# Fitting a minibinder to a Cryomorphaceae exonuclease

A phenylalanine on a short strand is the landmark of this site, flanked by leucines and lying near a helix and a neighbouring sheet. The target is an exonuclease from unclassified Cryomorphaceae, possibly a single domain of it, and the binder has 81 residues. All structures and binding effects here are computed predictions, not laboratory measurements.

Target: MRHFAVDVETANNRRSSICQIGLVEVLDDRVVPVYSSLVRPPGNAYNYHNIRVHGIQPEDTRNSPTFEDVWPDIAAYFAHTVWAHNAPFDFGCLTATLEYYFLPVPTWKKGCTYRETRMGLKKACEHYGIFLLNHHDALADATACGEVLRRVRLERTPDGLRG

Starting binder: MKKFIVYEFKVSDYKEFAEKVKEVMEELGADFVVLSNVGDKVQVVMGVSSEEIQKKIVERLSEIAEEFLGSSNVETVKFAQ

Co-folded model of the target and the binder:
């Protein structure tokens, strides 16, 4: 069974305002980045609060693909189990964004590393000894989420390394 | 689309290695870095926007890894475009 982790950043208060997405595959012994893109959100519209959090500005995404452009490149990953750190947020954003572009919404096979750990992402990383620098990049956060998942799975299978 | 690279190192002290890597990444300006380990194998996932910065980072990480083990085994895993 293949597992992936996703993170999205949003440009404003609308759930359909995805402005960055990152995806990784989670293996027993490592995490492998598989996709990263800036995304031009609807109207390229940003709130200052969102910019302050992730540093992505309208000029960074003016010429980026829209989510409608991105989706064909990543839809196949969502045929597998995909995890997010606080999955209701990320999958709510994915759903709303697909709906905005009149794209079919898959039946999500999803997991939530917040639910498994009861910690925010940064605290979970500190707990597991995962060092996360520049915590507001979608690929960085997806990678961190994937590493958290890998550690949770190791706790459930303590019989050692797999070769 | 940003490029991302995965390196693996074998080190004897993950936490001390990770602190030195953090210093290098902050100095050289990597877009992001995520470090984790399985035993003595340390994985470094980084986002870089410049081939010149990437080369400098690899050189510095290899030197740091040698300090901890006397050798390094740096492998690049394929990344998406």
């Amino acid at each position: 069974m293949r597992h992936f982790a996703v993170d999205v950043e949003t440009a404003n208060n609308r759930r359909s305002s995805i402005c960055q997405i990152g995806l990784v595959e989670v293996l027993d012994d490592r995490v492998v980045p598989v996709y990263s893109s800036l995304v031009r959100p609807p109207g390229n519209a940003y709130n200052y609060h969102n910019i302050r959090v992730h540093g992505i500005q309208p000029e960074d995404t003016r010429n980026s693909p829209t989510f409608e452009d991105v989706w064909p490149d990543i839809a196949a990953y969502f045929a597998h189990t995909v995890w997010a750190h606080n999955a209701p947020f990320d999958f709510g954003c994915l759903t709303a964004t697909l709906e905005y572009y009149f794209l079919p919404v898959p039946t999500w096979k999803k997991g939530c590393t917040y639910r498994e750990t009861r910690m925010g992402l940064k605290k979970a990383c500190e707990h597991y000894g995962i060092f996360l620098l520049n915590h507001h990049d979608a690929l960085a956060d997806a990678t961190a989420c994937g590493e958290v998942l890998r550690r949770v799975r190791l706790e459930r299978t303590p019989d050692g390394l797999r070769g | 689309m940003k490029k991302f690279i995965v390196y693996e190192f074998k080190v004897s002290d993950y936490k001390e290695f990770a602190e030195k890597v953090k210093e290098v990444m902050e100095e050289l300006g990597a877009d992001f870095v995520v470090l984790s380990n399985v035993g003595d194998k340390v994985q470094v996932v980084m986002g870089v926007s410049s081939e010149e910065i990437q080369k400098k980072i690899v050189e510095r990480l290899s030197e740091i890894a040698e300090e901890f083990l006397g050798s390094s085994n740096v492998e690049t895993v394929k990344f998406a475009q």

The binder's second strand pairs with the target's backbone at that phenylalanine, Phe131, and at Leu133. Each design mutates the parent, meaning the best binder so far.

## Phe4→Trp

Phe4, on the binder's first strand, rests against target Pro33, Ser36 and Leu139.

Q: Does predicted binding get worse or better with Phe4→Trp?

A: Better. Tryptophan keeps those contacts and adds target Val34 and Tyr35, so its larger ring probably covers more of the sheet. Binder Tyr14 loses its packing against target Gly129. This becomes the parent.

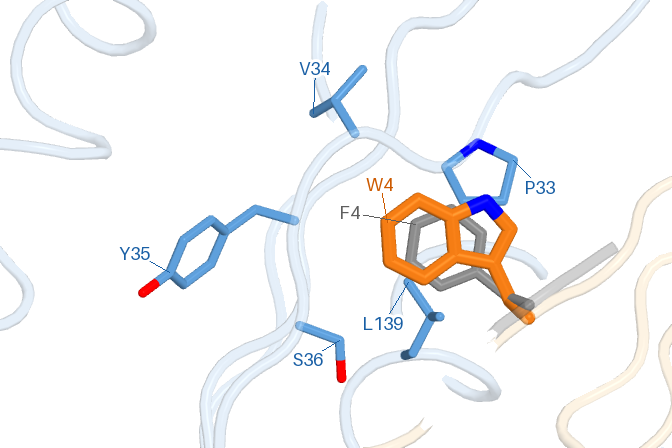
Phe4→Trp beside target Pro33, Val34, Tyr35, Ser36 and Leu139, with the old side chain gray, the new one orange and the target blue. Throughout, dashed lines are the polar contacts of just the one model drawn; a bond that most other predictions lack is treated as absent in the text.

## Val45→Tyr

Val45, on the binder's third strand, touches target Thr143.

Q: Would Val45→Tyr be expected to mature affinity?

A: No, it erodes predicted affinity. Tyrosine gains hydrogen bonds to target Glu147 and the Val31 backbone, but binder Gln43 loses its own bond to Val31, and binder Val6 leaves target Pro33. The ring may crowd its neighbours.

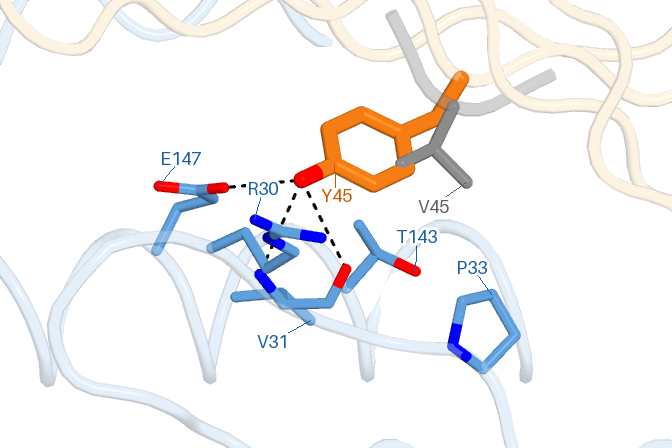
Val45→Tyr with target Val31, Pro33, Thr143 and Glu147.

## Leu35→Ile

Binder Leu35 lies against target Phe131 and pairs with its backbone.

Q: Would Leu35→Ile be predicted to outcompete the parent?

A: Yes, plausibly. Its own contacts persist, while Tyr14, Ala18 and Glu19 on the binder's helix close in on Phe131 and Lys22 eases away. Isoleucine's branched shape suits strands and may let the helix settle around the ring. The mutation carries forward.

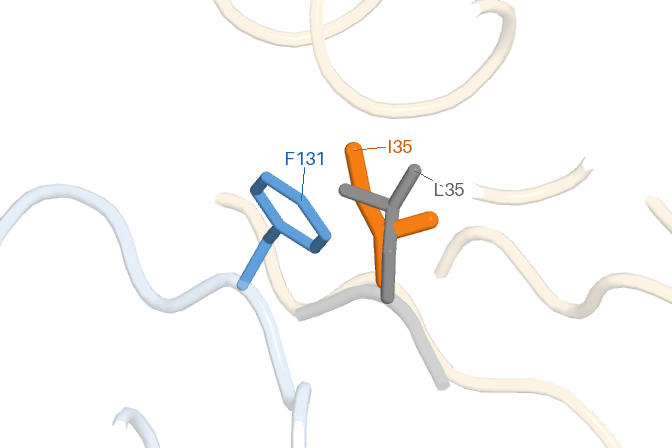
Leu35→Ile with target Phe131.

## Glu19→Phe

Glu19, on the binder's helix, now leans on target Phe131.

Q: Up, down or flat: how does Glu19→Phe affect modelled binding?

A: Flat. The new ring only grazes Phe131, apparently too loosely to benefit from aromatic stacking. Glu19 stays.

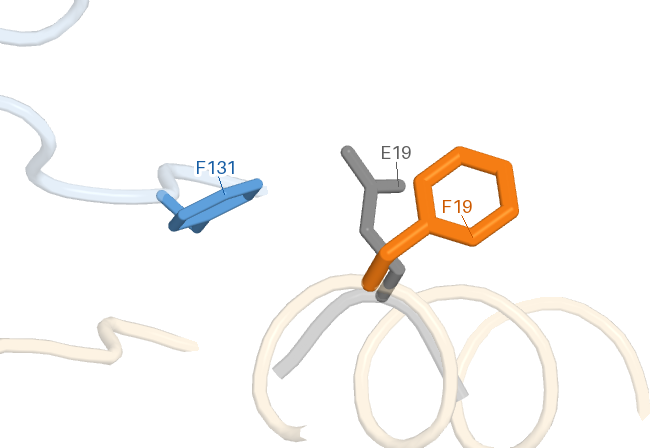
Glu19→Phe with target Phe131.

## Gln81→Ile

Gln81, the binder's last residue, brushes target Val34.

Q: Does Gln81→Ile compromise predicted binding?

A: No, it roughly matches the parent. Isoleucine finds no lasting partner, perhaps because the chain end is mobile. Gln81 stays.

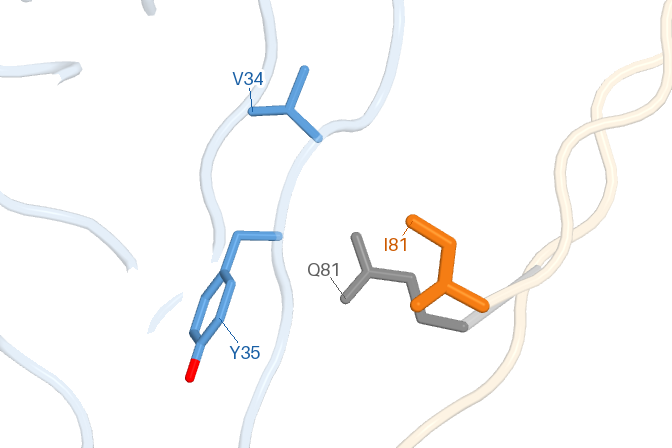
Gln81→Ile with target Val34 and Tyr35.

## Trp4→Met

Binder Trp4 spans target Pro33 through Ser36, plus Leu139.

Q: Is computed binding worse or better with Trp4→Met?

A: Much worse. Methionine holds only Pro33 and Leu139, and binder Glu8 loses a salt bridge to target Arg30. A slim, flexible chain seems unable to replace a broad ring here, so Trp4 stays.

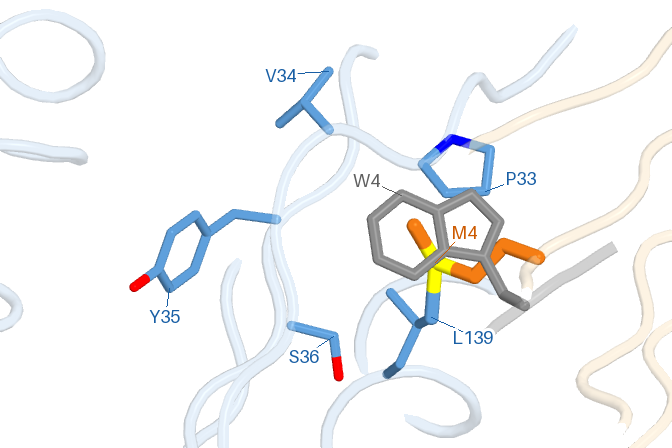
Trp4→Met with target Pro33, Val34, Tyr35, Ser36 and Leu139.

## Lys22→Met

Lys22, on the binder's helix, only skims target Phe131 and Leu133.

Q: Does Lys22→Met count as affinity-maturing in the model?

A: Yes, predicted affinity improves. Methionine settles against target Phe131, Leu132 and Leu133. An uncharged, flexible chain likely suits this greasy strand better than a charged one. This is the new parent.

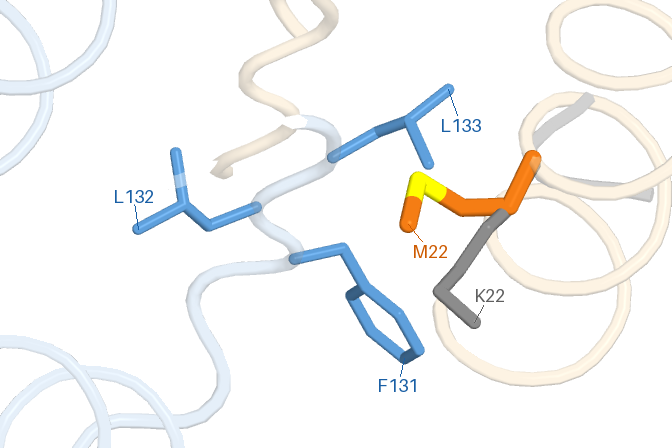
Lys22→Met with target Phe131, Leu132 and Leu133.

## Ser36→Asn

Binder Ser36, on the second strand, touches and hydrogen-bonds to target Glu147.

Q: Would Ser36→Asn be expected to outcompete the parent?

A: No, plausibly it would lose. Asparagine still bonds to Glu147 and also meets target Ile130, so the contacts don't explain the decline. The space may simply favor a smaller residue. Serine stays.

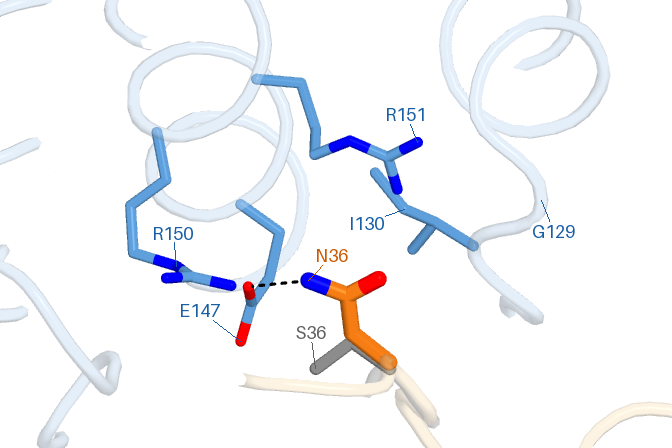
Ser36→Asn with target Ile130, Glu147 and Arg151.

## Met22→Tyr

Binder Met22 covers target Phe131, Leu132 and Leu133.

Q: Does Met22→Tyr send predicted binding up, down or leave it flat?

A: Down. Tyrosine reaches Phe131 and Leu133 but misses Leu132. A rigid ring probably moulds to this surface less well than methionine, which stays.

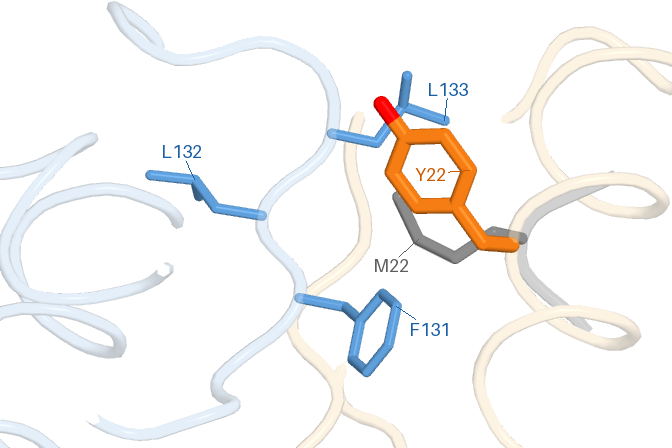
Met22→Tyr with target Phe131, Leu132 and Leu133.

## Val34→Lys

Binder Val34, on the second strand, sits against Ala140 and Thr143 of the target's helix.

Q: Does Val34→Lys compromise modelled binding?

A: Yes, severely. Lysine forms a salt bridge with target Glu147 and touches Ile130 and Leu132, but leaves Ala140, while binder Val45 loses target Thr143. The bridge probably cannot repay forcing a long, charged chain into a snug, largely nonpolar spot. Valine stays.

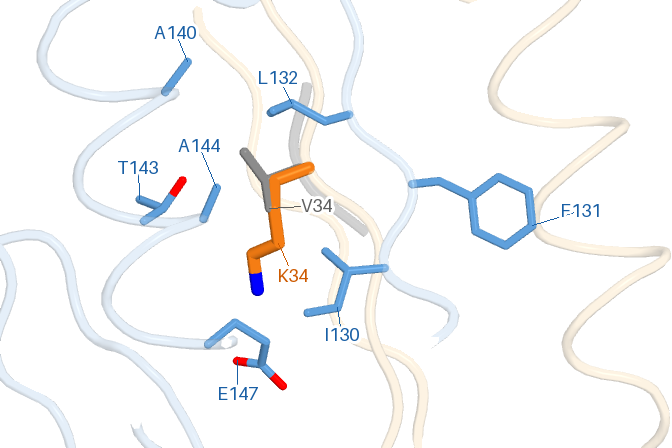
Val34→Lys with target Ile130, Leu132, Ala140, Thr143 and Glu147.

## Ala80→Ser

Ala80, on the binder's fourth strand, contacts target Ser36.

Q: Does predicted binding get worse or better with Ala80→Ser?

A: Most likely neither. Serine holds no consistent contact, suggesting that this edge contributes little. Alanine stays.

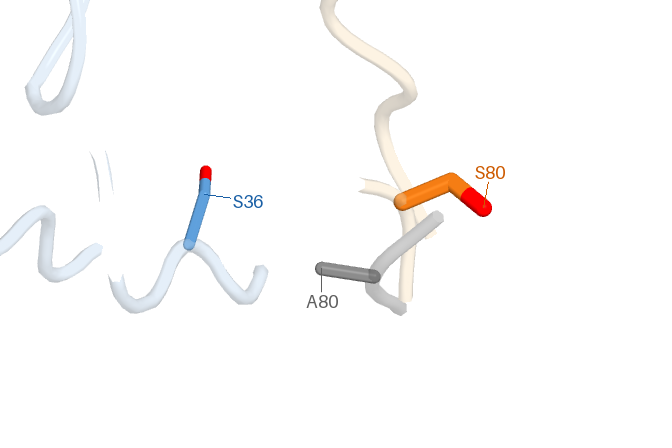
Ala80→Ser with target Ser36.

## Val33→Ala

Binder Val33 touches target Leu133 and pairs with its backbone.

Q: Would Val33→Ala be expected to mature affinity?

A: No, predicted affinity stays flat. Alanine keeps both interactions, so the backbone pairing may matter more than side-chain size. Binder Met22 slips off target Leu132 without evident cost, so that contact alone is unlikely to explain methionine's advantage. Valine stays.

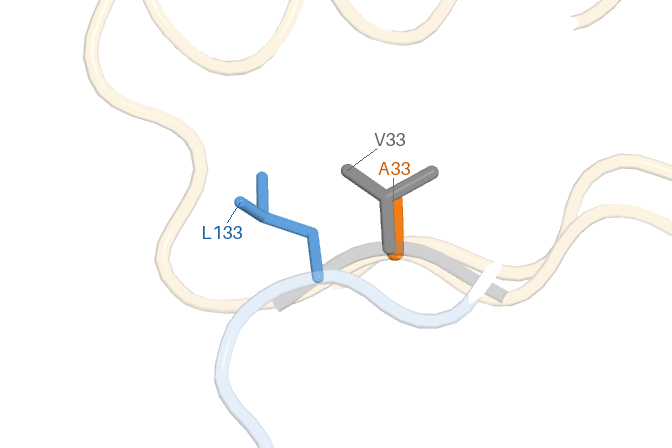
Val33→Ala with target Leu133.

## Tyr14→Val

Tyr14, on the binder's helix, hydrogen-bonds to the backbone of target Gly129 and lies against Phe131.

Q: Would Tyr14→Val be predicted to outcompete the parent?

A: No, it would plausibly lose. Valine, short and lacking a hydroxyl, makes neither contact. Binder Glu19 also leaves Phe131, binder Asn37 loses its bond to target Arg151, and binder Val38 shifts from target Asp29 to Arg30. Tyrosine seems to anchor this end of the interface, and it stays.

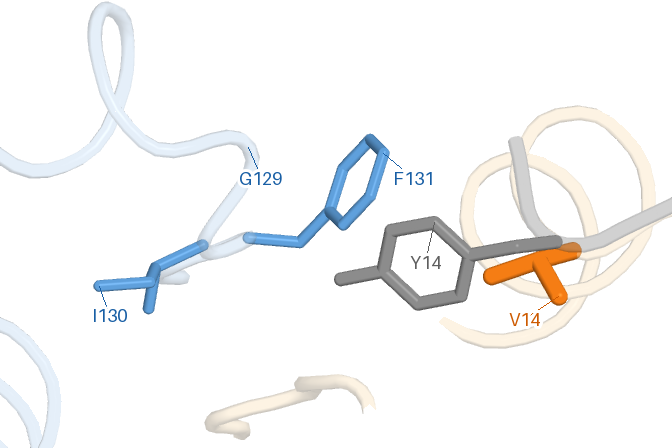
Tyr14→Val with target Gly129, Ile130 and Phe131.

## Gln43→Ser

Gln43, on the binder's third strand, hydrogen-bonds to the backbone of target Val31.

Q: Up, down or flat: what does Gln43→Ser do to computed binding?

A: Flat. The bond disappears, while binder Val45 gains contact with target Pro33. Either that compensates or the bond is worth little. Gln43 stays.

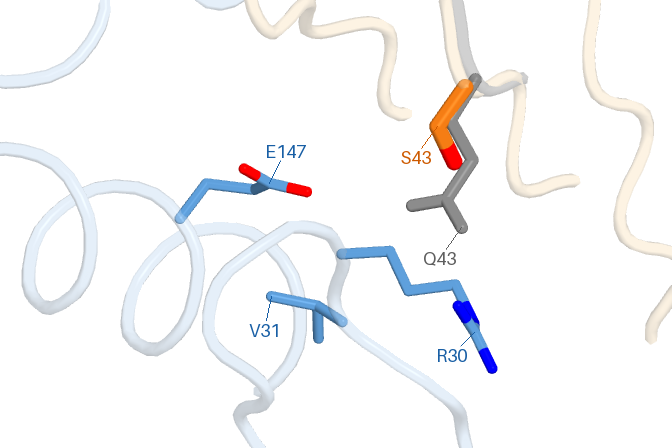
Gln43→Ser with target Arg30, Val31 and Glu147.

## Val38→Ile

Val38, on the binder's second strand, touches Asp29 in a target loop.

Q: Does Val38→Ile compromise predicted binding?

A: No, it is about level with the parent. Isoleucine meets the same aspartate, which presumably offers little to extra hydrocarbon. Valine stays.

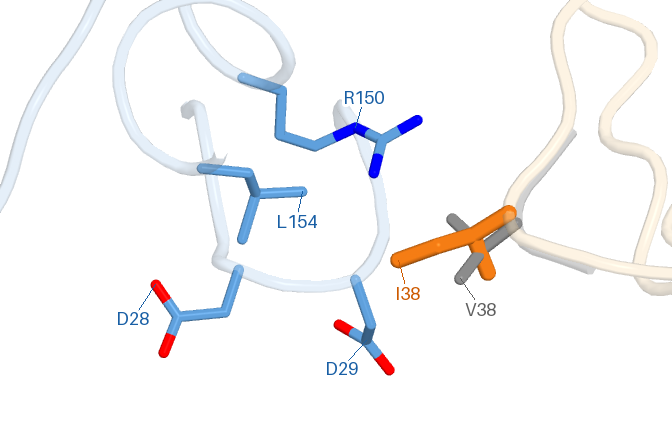
Val38→Ile with target Asp28, Asp29, Arg150 and Leu154.

## Lys2→Arg

Lys2, on the binder's first strand, forms a salt bridge with target Asp137.

Q: Is modelled binding worse or better with Lys2→Arg?

A: Most likely neither. Arginine keeps the bridge and adds a hydrogen bond to target Ser36, which may merely replace one to water. Lysine stays.

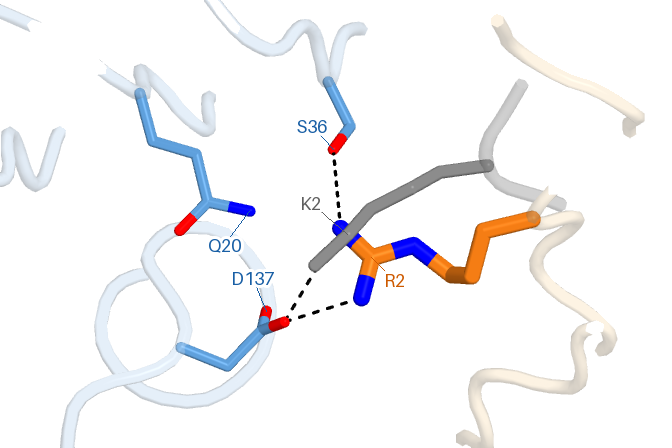
Lys2→Arg with target Gln20, Ser36 and Asp137.

## The best design

The best design carries Phe4→Trp, Leu35→Ile and Lys22→Met. It is predicted to bind far better than the starting binder, with a confidently modelled interface.

Final binder: MKKWIVYEFKVSDYKEFAEKVMEVMEELGADFVVISNVGDKVQVVMGVSSEEIQKKIVERLSEIAEEFLGSSNVETVKFAQ

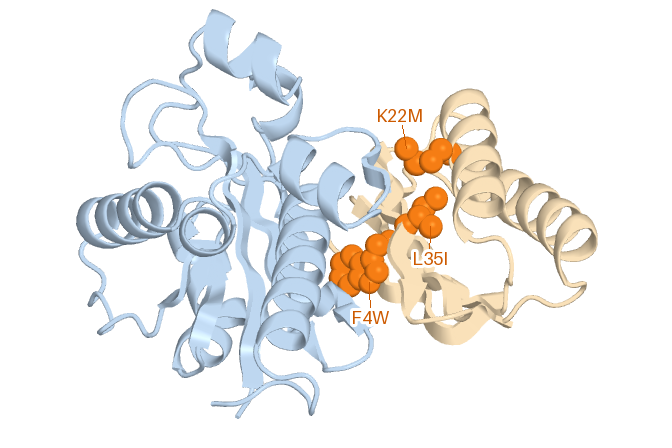
The final complex, with the target pale blue, the binder pale orange and side chains that differ from the start as orange spheres.

## What this target wants

The predictions favor a binder strand paired with target Phe131 and Leu133 through positions 35 and 33, with close packing around it. Near Phe131 they favor isoleucine at binder position 35, flexible methionine at 22 over lysine or tyrosine, and tyrosine at 14, reaching the target's Gly129 backbone.

Over target Pro33 through Ser36 and Leu139, they favor a broad aromatic at binder position 4: tryptophan leads phenylalanine, and methionine falls far short. Against the target's helix they favor compact residues, with valine at binder positions 34 and 45 and serine at 36. Binder positions 2, 19, 33, 38, 43, 80 and 81 tolerate the substitutions tried without gaining from them.

The models argue against shrinking the binder's aromatics at 4 and 14, and against adding bulk or charge along the target's helix, even when it brings a new hydrogen bond or salt bridge to Glu147.